The target is a DNA-binding transcriptional MerR regulator from Bacteria, and the binder is a nanobody, numbered here sequentially along the chain rather than by an antibody scheme.

Target: MNMKKFSDLVGLSSYTLRYYEKIGLLKHVQRNSSGHRVYSNRDIDWINFIKRLKDTGMPLEEIQKYASLRDIGAQTRADRQALLEKHREKLKQHIQQQVEHLDALEVKIDLYKSGKVS

Starting nanobody, the first baseline: DVQLVESGGGLVQAGGSLGLSCAASGTSSDEIIVGWYRQAPGKQREMVATSMDESGTVYADSAKGRFTISRDNAKNTVYLQMNSLKPEDTAVYYCNYDEETEDGDFDEYWGQGTQVTVSS

This is the structural model for those sequences.
Amino acid sequence: MNMKKFSDLVGLSSYTLRYYEKIGLLKHVQRNSSGHRVYSNRDIDWINFIKRLKDTGMPLEEIQKYASLRDIGAQTRADRQALLEKHREKLKQHIQQQVEHLDALEVKIDLYKSGKVS
Amino acid sequence: DVQLVESGGGLVQAGGSLGLSCAASGTSSDEIIVGWYRQAPGKQREMVATSMDESGTVYADSAKGRFTISRDNAKNTVYLQMNSLKPEDTAVYYCNYDEETEDGDFDEYWGQGTQVTVSS
Repeated sequence: MNMKKFSDLVGLSSYTLRYYEKIGLLKHVQRNSSGHRVYSNRDIDWINFIKRLKDTGMPLEEIQKYASLRDIGAQTRADRQALLEKHREKLKQHIQQQVEHLDALEVKIDLYKSGKVS
Repeated sequence: DVQLVESGGGLVQAGGSLGLSCAASGTSSDEIIVGWYRQAPGKQREMVATSMDESGTVYADSAKGRFTISRDNAKNTVYLQMNSLKPEDTAVYYCNYDEETEDGDFDEYWGQGTQVTVSS
């Protein structure tokens, strides 16, 4: 599929996709006989995975490292797993903090509801 | 047709600062990816900074904290402010534009380059 269709499918602008290519997040983009970029279902799966890492707060530098390791091949599987495990632990800590913030907010709201706030 | 002209290169002492400019003509698109690359003798060209918009900027590890890319859309000009320069920053610096085509793909444009030499 062409860049316009791929952009629509993955929900990213063509500018974001080209930017991802330039910074190494999207590698080995194929071209047709006319020289236009073409994308596959594998590229869809990859971009959706990158979006999830970004949305869960993985730093861009770490996402670039993961992409570089993936491009090397199967010999980096353990290194890639370790990166994701480290991200998981950071994400767990962030979620716990947000739960604690929500609990504190609920207490404050309850004070308003009970008329204990001046 | 897009044309890019770099300027601001020269000789500077280690620890010094230098500001590069890249004037563009032949484009009026707001949706442009801009960047700076460099090539030292006998080495491959490497990315220094790439910027999509105000929220999408990436620097090479060698440039982080020392170099700043910026742009002035009213002047069609991209800048690279280089501080705390080191001899290993010696290279030809190129500006780079990616502009969206009518087909929704991208064409890439390069300037002629400007020499930066950092002496110890």

Every contact and ranking below comes from computed models, not from laboratory measurement.

The first variant combines V58W, D98Y and F106Y. In the baseline, V58 in CDR2 rests against the target's I23 and L60. In CDR3, D98 forms salt bridges with the target's R18 and K22, while F106 covers M3, S14, Y15 and R18. The variant ranks far worse, and the baseline stays. The model no longer places these side chains with confidence, so there are no new contacts to read. Losing the negative charge of D98 beside two basic residues is a likely contributor, but the edits are not separated.

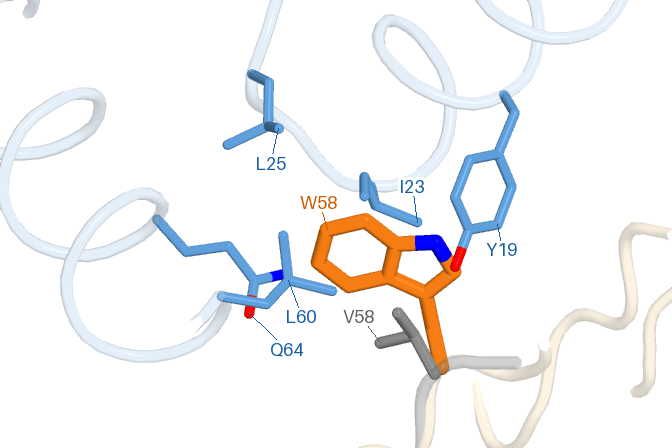
V58W laid onto the earlier design's pose, with the old side chain in gray, the new one in orange and target residues including Y19, I23, L60 and Q64 in blue. These views use one predicted model apiece and draw its polar contacts as dashes; the description keeps to bonds found in a majority of the models.

Next comes E31K + D98G + G104D. E31 in CDR1 lies against the target's Y15 and hydrogen-bonds to it through its backbone; D98 holds its salt bridges to R18 and K22; G104 in CDR3 has only slight contact with M3 and S14. This variant also ranks far worse and is dropped. Again the predicted placement is too uncertain to interpret. Glycine has no side chain with which to answer the charges of R18 and K22, which probably hurts, though the other edits may matter too.

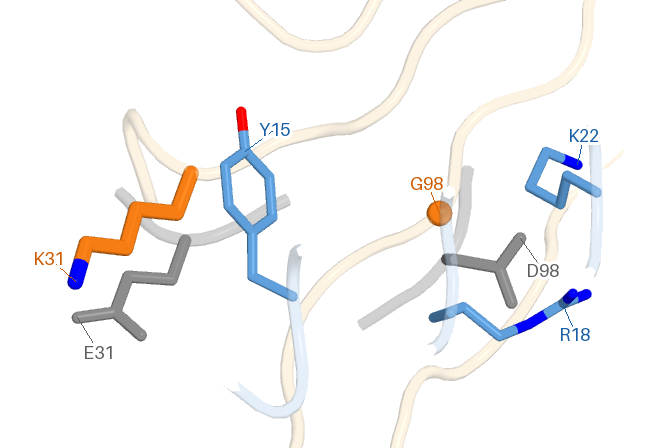
D98G and E31K, with the target's Y15, R18 and K22.

D105F is tested alone. D105, in CDR3, makes a salt bridge to the target's R37 and hydrogen-bonds to that residue's backbone. The variant ranks level with the baseline, which is kept. F105 leaves R37 and settles against G35 and H36. Nearby, the binder's G104 gains a backbone hydrogen bond to R37, and K64 now lies against E61, while T50 loses K22. The ring's new contacts may offset the lost charge pairing.

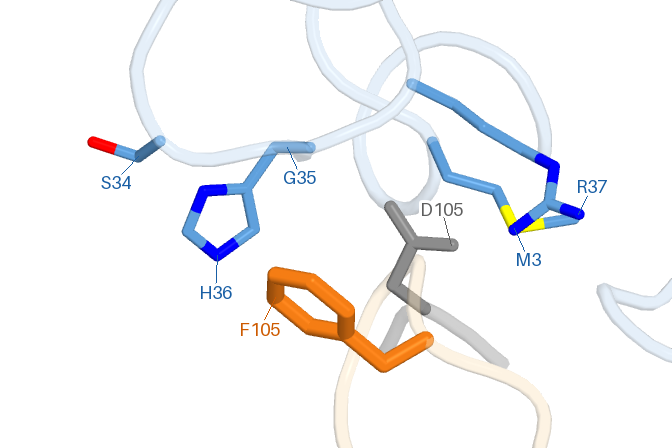
D105F, with target residues including M3, G35, H36 and R37.

G56Y + V58I + D103Y changes two CDR2 positions and one in CDR3. G56 only brushes the target's Y19, V58 covers I23 and L60, and D103 hydrogen-bonds to H36. The ranking hardly moves, so nothing is carried forward. Y56 gains contact and a hydrogen bond with Y19; I58 touches Y19 and I23 but gives up L60; Y103 loses H36 and has little in its place. The binder's E108 gains a salt bridge to R31, yet I33 and T50 both lose Y19. Gains and losses plausibly cancel.

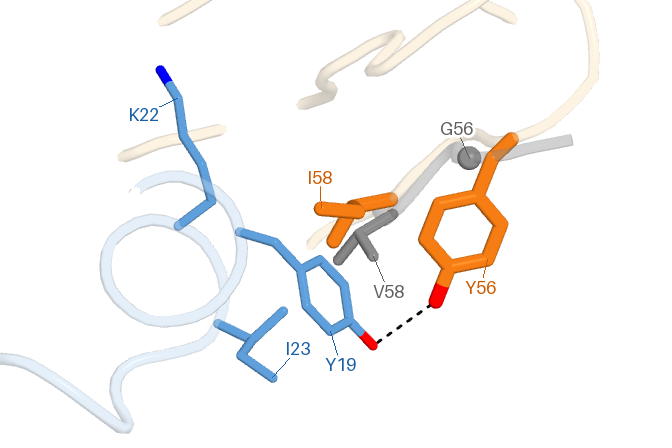
V58I and G56Y, with the old binder laid onto the new pose and the target's Y19, K22 and I23 shown.

V58F is a single edit at the CDR2 position that faces the target's I23 and L60. It ranks better and becomes the baseline. F58 still covers those two residues and now reaches Y19, E61 and Q64 as well. The binder's D61 is also no longer close to the like-charged E61. The likely reason is size: a phenylalanine ring covers more of this largely greasy patch than valine can.

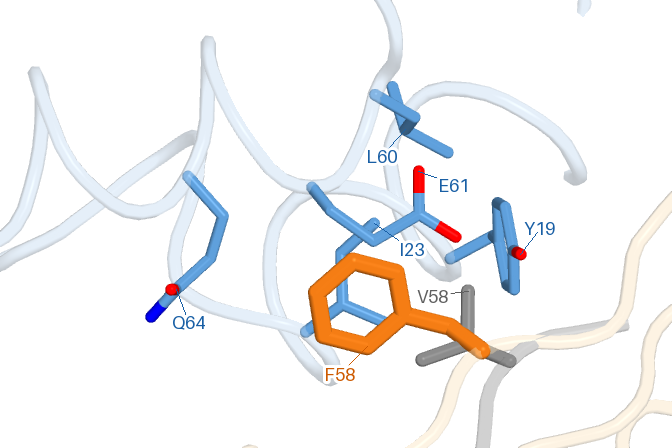
V58F, with the target's Y19, I23, L60, E61 and Q64.

E31R + M52A + F106R touches all three CDRs. E31 contacts the target's Y15, M52 in CDR2 sits against Y15 and Y19, and F106 covers M3, S14, Y15 and R18. The variant ranks far worse and is discarded. R31 keeps Y15, though not the backbone hydrogen bond, and A52 keeps both tyrosines, but R106 finds no lasting partner. One plausible problem is the positive charge that R106 brings to a region already containing the target's R18; the set does not isolate it.

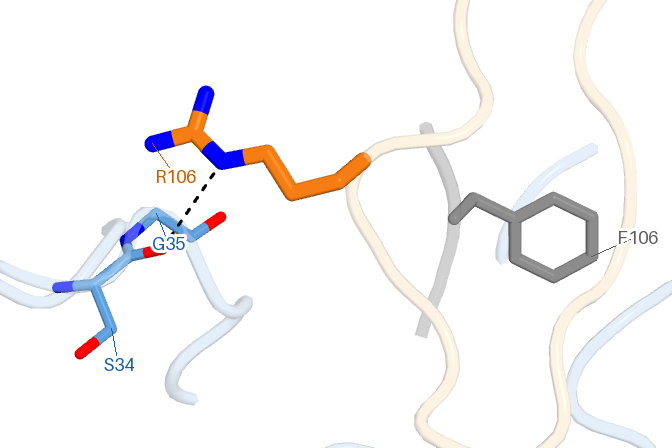
F106R, with the old binder laid onto the new pose and the target's S34 and G35 shown.

F58K tests the new CDR2 phenylalanine by itself, replacing a ring that touches the target's Y19, I23, L60, E61 and Q64. It ranks worse, and F58 stays. K58 keeps I23 and gains a hydrogen bond to Q64, but loses Y19, L60 and E61; no salt bridge to E61 appears. A charged, flexible chain is probably a poorer match than an aromatic ring for the greasy part of this surface.

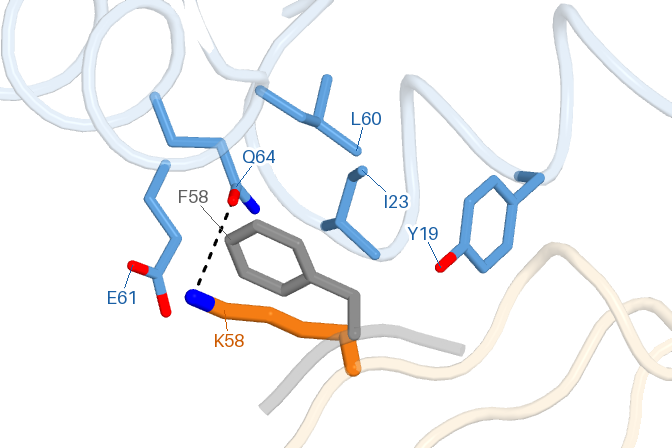
F58K, with the target's Y19, I23, L60, E61 and Q64.

M52K + G56S + D105E pairs two CDR2 edits with one in CDR3. M52 lies against the target's Y15 and Y19, G56 only grazes Y19, and D105 is paired with R37. The variant ranks better, so all three edits join the baseline. K52 keeps both tyrosines and adds T16, S56 makes fuller contact with Y19, and E105 keeps its bonds to R37 while also reaching H36. Glutamate's extra length may explain that added reach, but the improvement belongs to the set.

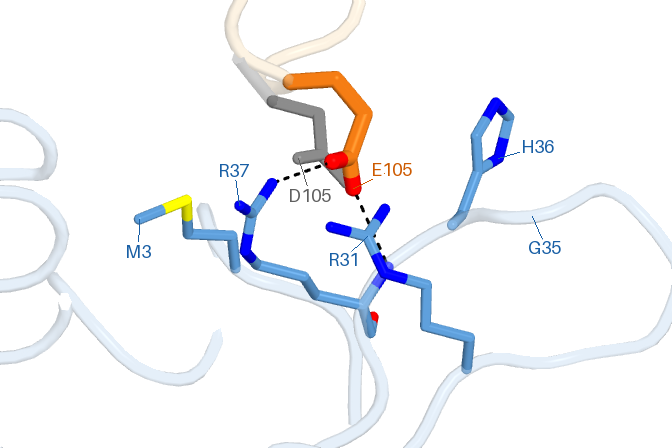
D105E, with the target's M3, R31, G35, H36 and R37.

K52F + F58V + E105D replaces all but one of the edited residues. K52 contacts the target's Y15, T16 and Y19, F58 spans the patch from Y19 to Q64, and E105 holds H36 and R37. The result ranks far worse, and the baseline is unchanged. F52 keeps only Y19, as does V58, while D105 retains R37 but not H36. Valine's smaller size probably leaves the patch around I23 and L60 exposed, though the share owed to each edit is unknown.

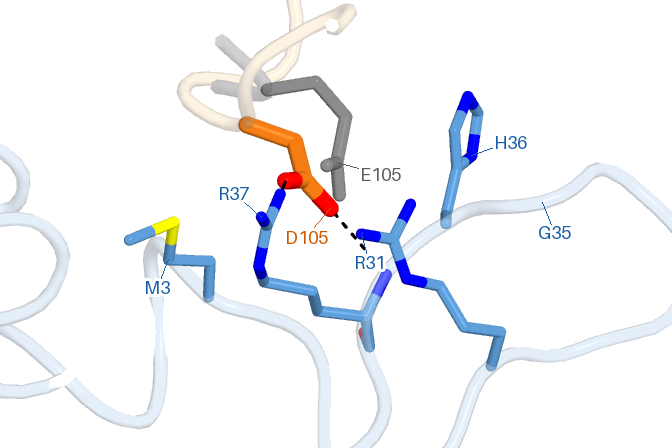
E105D, with the target's M3, R31, G35, H36 and R37.

D98N isolates the CDR3 aspartate that bridges the target's R18 and K22. It ranks far worse, and D98 remains. No reliable position for the asparagine emerges from the model. Since asparagine is nearly the same size as aspartate but neutral, the missing negative charge is the most likely cause.

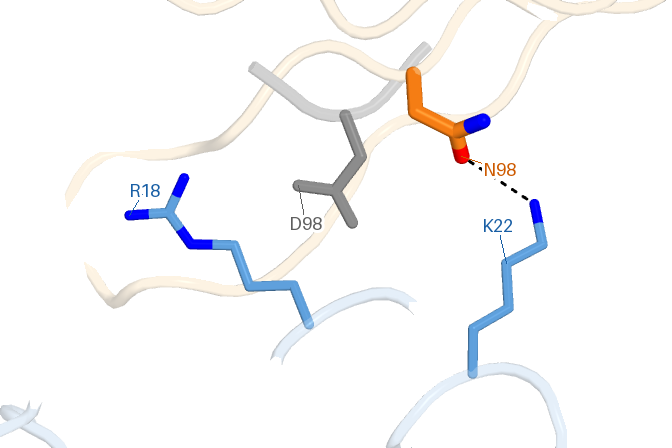
D98N, with the target's R18 and K22.

E31K + E99I + F106G edits CDR1 and CDR3. E31 touches the target's Y15, E99 has only a glancing contact with the same residue, and F106 still covers M3, S14, Y15 and R18. The variant ranks better, and all three edits are carried forward. K31 keeps Y15, while I99 and G106 each have slight contact with R18. Elsewhere in the binder, E100 trades its contacts with Y15 for a salt bridge to R18, K52 gains a backbone hydrogen bond to Y15, and K64 forms a salt bridge with E61. Removing the bulky F106 may give E100 access to R18, but no single edit can claim the result.

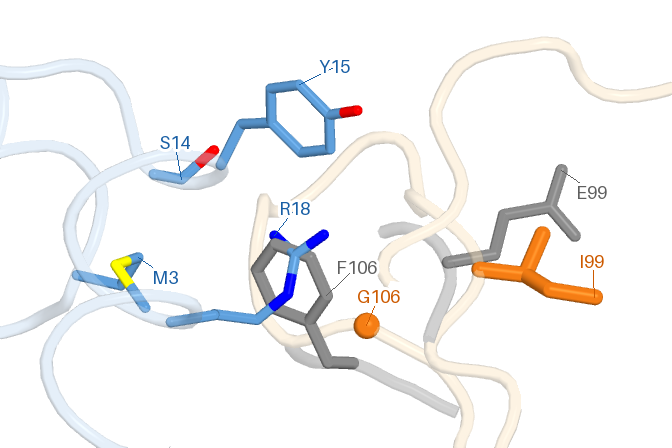
F106G and E99I, with the target's M3, S14, Y15 and R18.

K52I + S56V + F58L changes only CDR2. K52 and S56 both touch the target's Y19, K52 also engages Y15, and F58 covers I23, L60, E61 and Q64. This variant ranks far worse and is left behind. I52 and V56 hold their tyrosine contacts, but the backbone hydrogen bond from position 52 to Y15 disappears, and L58 loses L60. The binder's T50 also loses K22 and I23. Leucine's lack of a broad ring may contribute, although these changes look modest beside so large a drop.

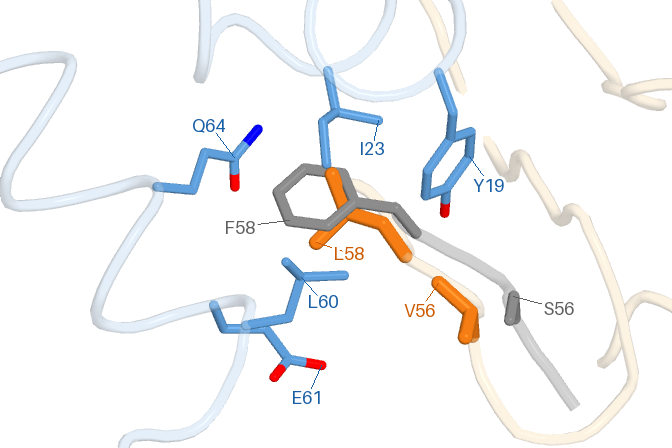
F58L and S56V, with the target's Y19, I23, L60, E61 and Q64.

E105M is a lone edit to the CDR3 glutamate, which touches the target's H36 and makes a salt bridge and hydrogen bonds with R37. It ranks far worse, and E105 is retained. M105 keeps H36 but loses R37 altogether, and the neighboring G104 loses its backbone hydrogen bond to R18. Methionine carries no charge to pair with R37, a likely reason here. Yet D105F gave up the same pairing in the starting design without a penalty, so the effect seems to depend on the surrounding residues.

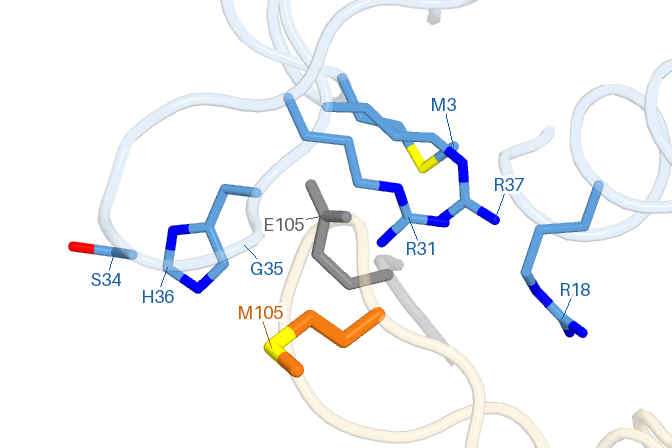
E105M, with target residues including R18, G35, H36 and R37.

K31M + E105T + E108D spans CDR1 and CDR3. K31 contacts the target's Y15, E105 engages H36 and R37, and E108 forms a salt bridge with K22. The variant ranks far worse and goes no further. M31 keeps Y15 and gains a backbone hydrogen bond to R18, and D108 preserves the bridge to K22, but T105 touches only H36. The lost charge pairing with R37 is a reasonable suspect, in line with E105M, though not an isolated one.

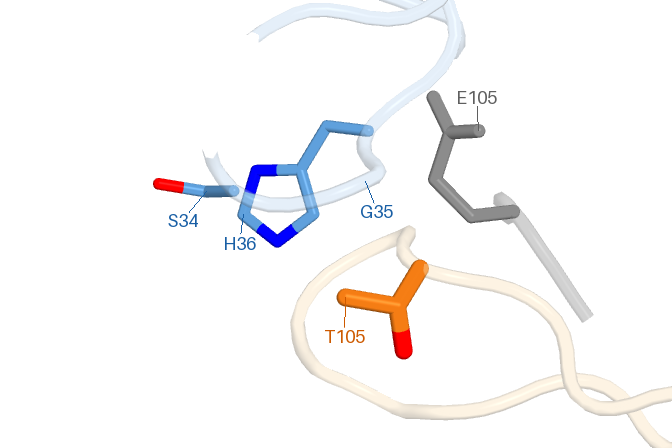
E105T, with the old binder laid onto the new pose and the target's S34, G35 and H36 shown.

K52I + N96W + E108V follows. K52 engages the target's Y15 and Y19, N96 in CDR3 is only at the edge of K22, and E108 is bridged to K22. The ranking is far worse, and the baseline holds. I52 reproduces the contacts of K52, and W96 gains contact with K22, but V108 loses the salt bridge. The binder's I33 and T50 also come away from K22. Swapping a negative side chain for a neutral one beside this lysine probably hurts, without accounting for the whole set.

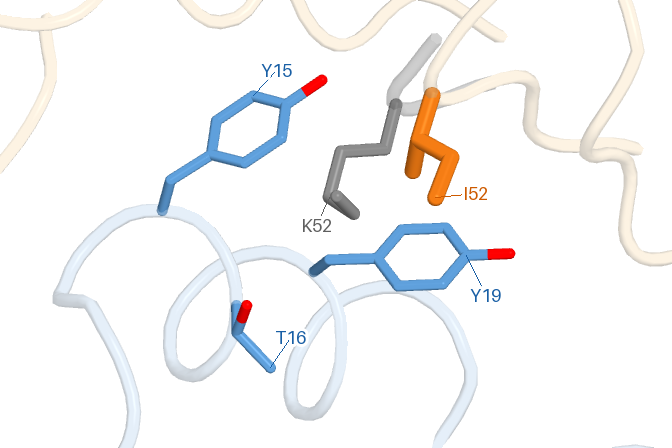
K52I, with the target's Y15, T16 and Y19.

K31R + E105D + G106F returns two CDR3 positions to their starting residues. K31 contacts the target's Y15, E105 engages H36 and R37, and G106 only skims R18. The variant ranks worse, so these edits are not kept. R31 still meets Y15, and D105 keeps its salt bridge to R37 but loses H36. F106 regains M3, S14, Y15 and R18, yet the binder's E100 loses its salt bridge to R18. The bulky ring may crowd out that pairing, so more contact at 106 need not mean a better prediction.

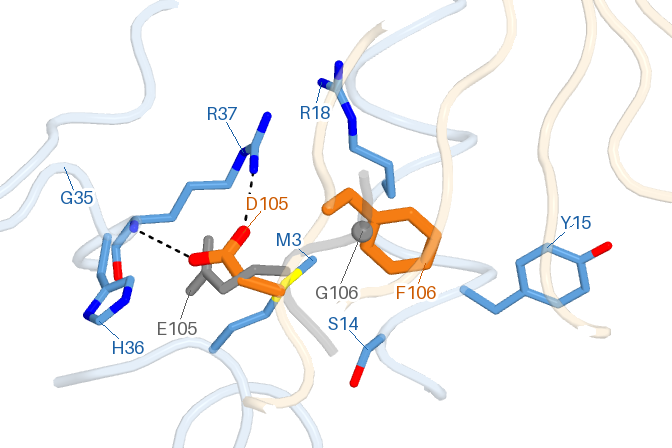
E105D and G106F, with target residues including M3, Y15, R18, H36 and R37.

T50V + D98Q + G106Q alters one CDR2 and two CDR3 residues. T50 touches the target's Y19, K22 and I23, D98 bridges R18 and K22, and G106 makes slight contact with R18. It ranks far worse, and the baseline stands. The model offers no trustworthy arrangement for the new side chains. Glutamine is polar but uncharged, so the loss at 98 is a likely factor; the effects of T50V and G106Q stay hidden.

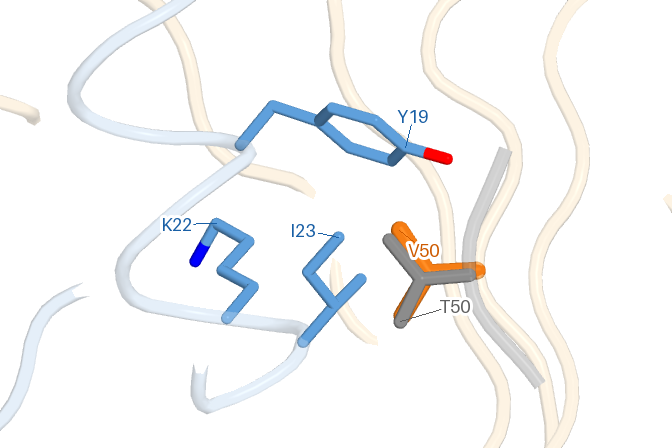
T50V laid onto the earlier design's pose, with the target's Y19, K22 and I23.

D30Y + D98P + G106M pairs a CDR1 edit with two in CDR3. D30 sits at the margin of the target's Y15, D98 again pairs with R18 and K22, and G106 lies near R18. The variant ranks far worse and is rejected. Its predicted pose is too unsure to show what the new residues do. Proline cannot supply the charge that D98 offers the two basic residues, which probably matters, but D30Y and G106M cannot be judged from this set.

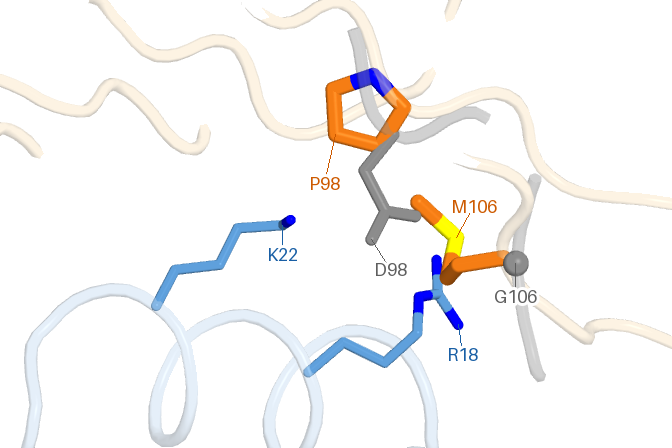
D98P and G106M laid onto the earlier design's pose, with the target's R18 and K22.

The overall best is therefore the baseline set by E31K + E99I + F106G, which also carries V58F, M52K, G56S and D105E. It ranks far better than the starting design, and its predicted interface is moderately confident.

Best design: DVQLVESGGGLVQAGGSLGLSCAASGTSSDKIIVGWYRQAPGKQREMVATSKDESSTFYADSAKGRFTISRDNAKNTVYLQMNSLKPEDTAVYYCNYDIETEDGEGDEYWGQGTQVTVSS

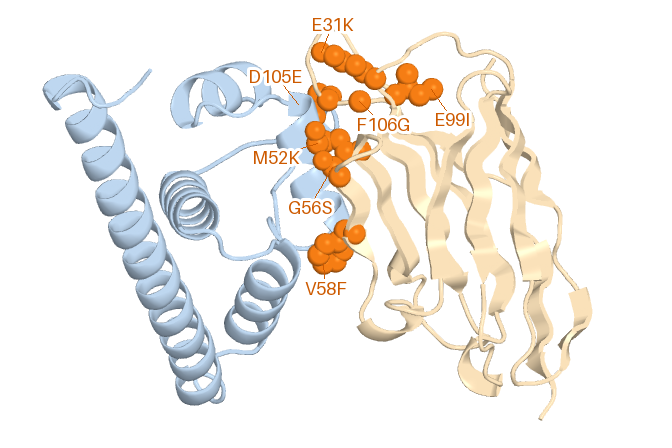
The whole final complex, with the target in pale blue, the binder in pale orange and the side chains that differ from the start as orange spheres.

For this target, the predictions favor negative charge in CDR3 facing a basic surface. Position 98 is the clearest case: aspartate pairs with the target's R18 and K22, asparagine alone ranks far worse, and every set that replaces D98 does too. At 105, glutamate suits H36 and R37 in the best design, where methionine is costly; phenylalanine's neutral result in the starting design warns against a universal rule. An acid at 108 can pair with K22, but its own worth is never isolated.

In CDR2, position 58 favors a broad aromatic side chain against I23, L60 and the nearby E61 and Q64. Phenylalanine beats valine and lysine in single edits, while leucine falls short only as part of a set, and tryptophan is tested only alongside the loss of D98. K52 and S56 contact the tyrosines Y15 and Y19 and arrive in an improving set, but their separate value is unknown, as is that of K31 beside Y15.

Position 106 seems to favor a small residue that leaves R18 open to E100, though that too rests on combined edits. The main things to avoid are neutralizing D98, shrinking or charging F58, and taking the acid away from 105 in the best design. Filling every gap is not a safe goal either: the predictions reward matched charge and shape more reliably than added contact.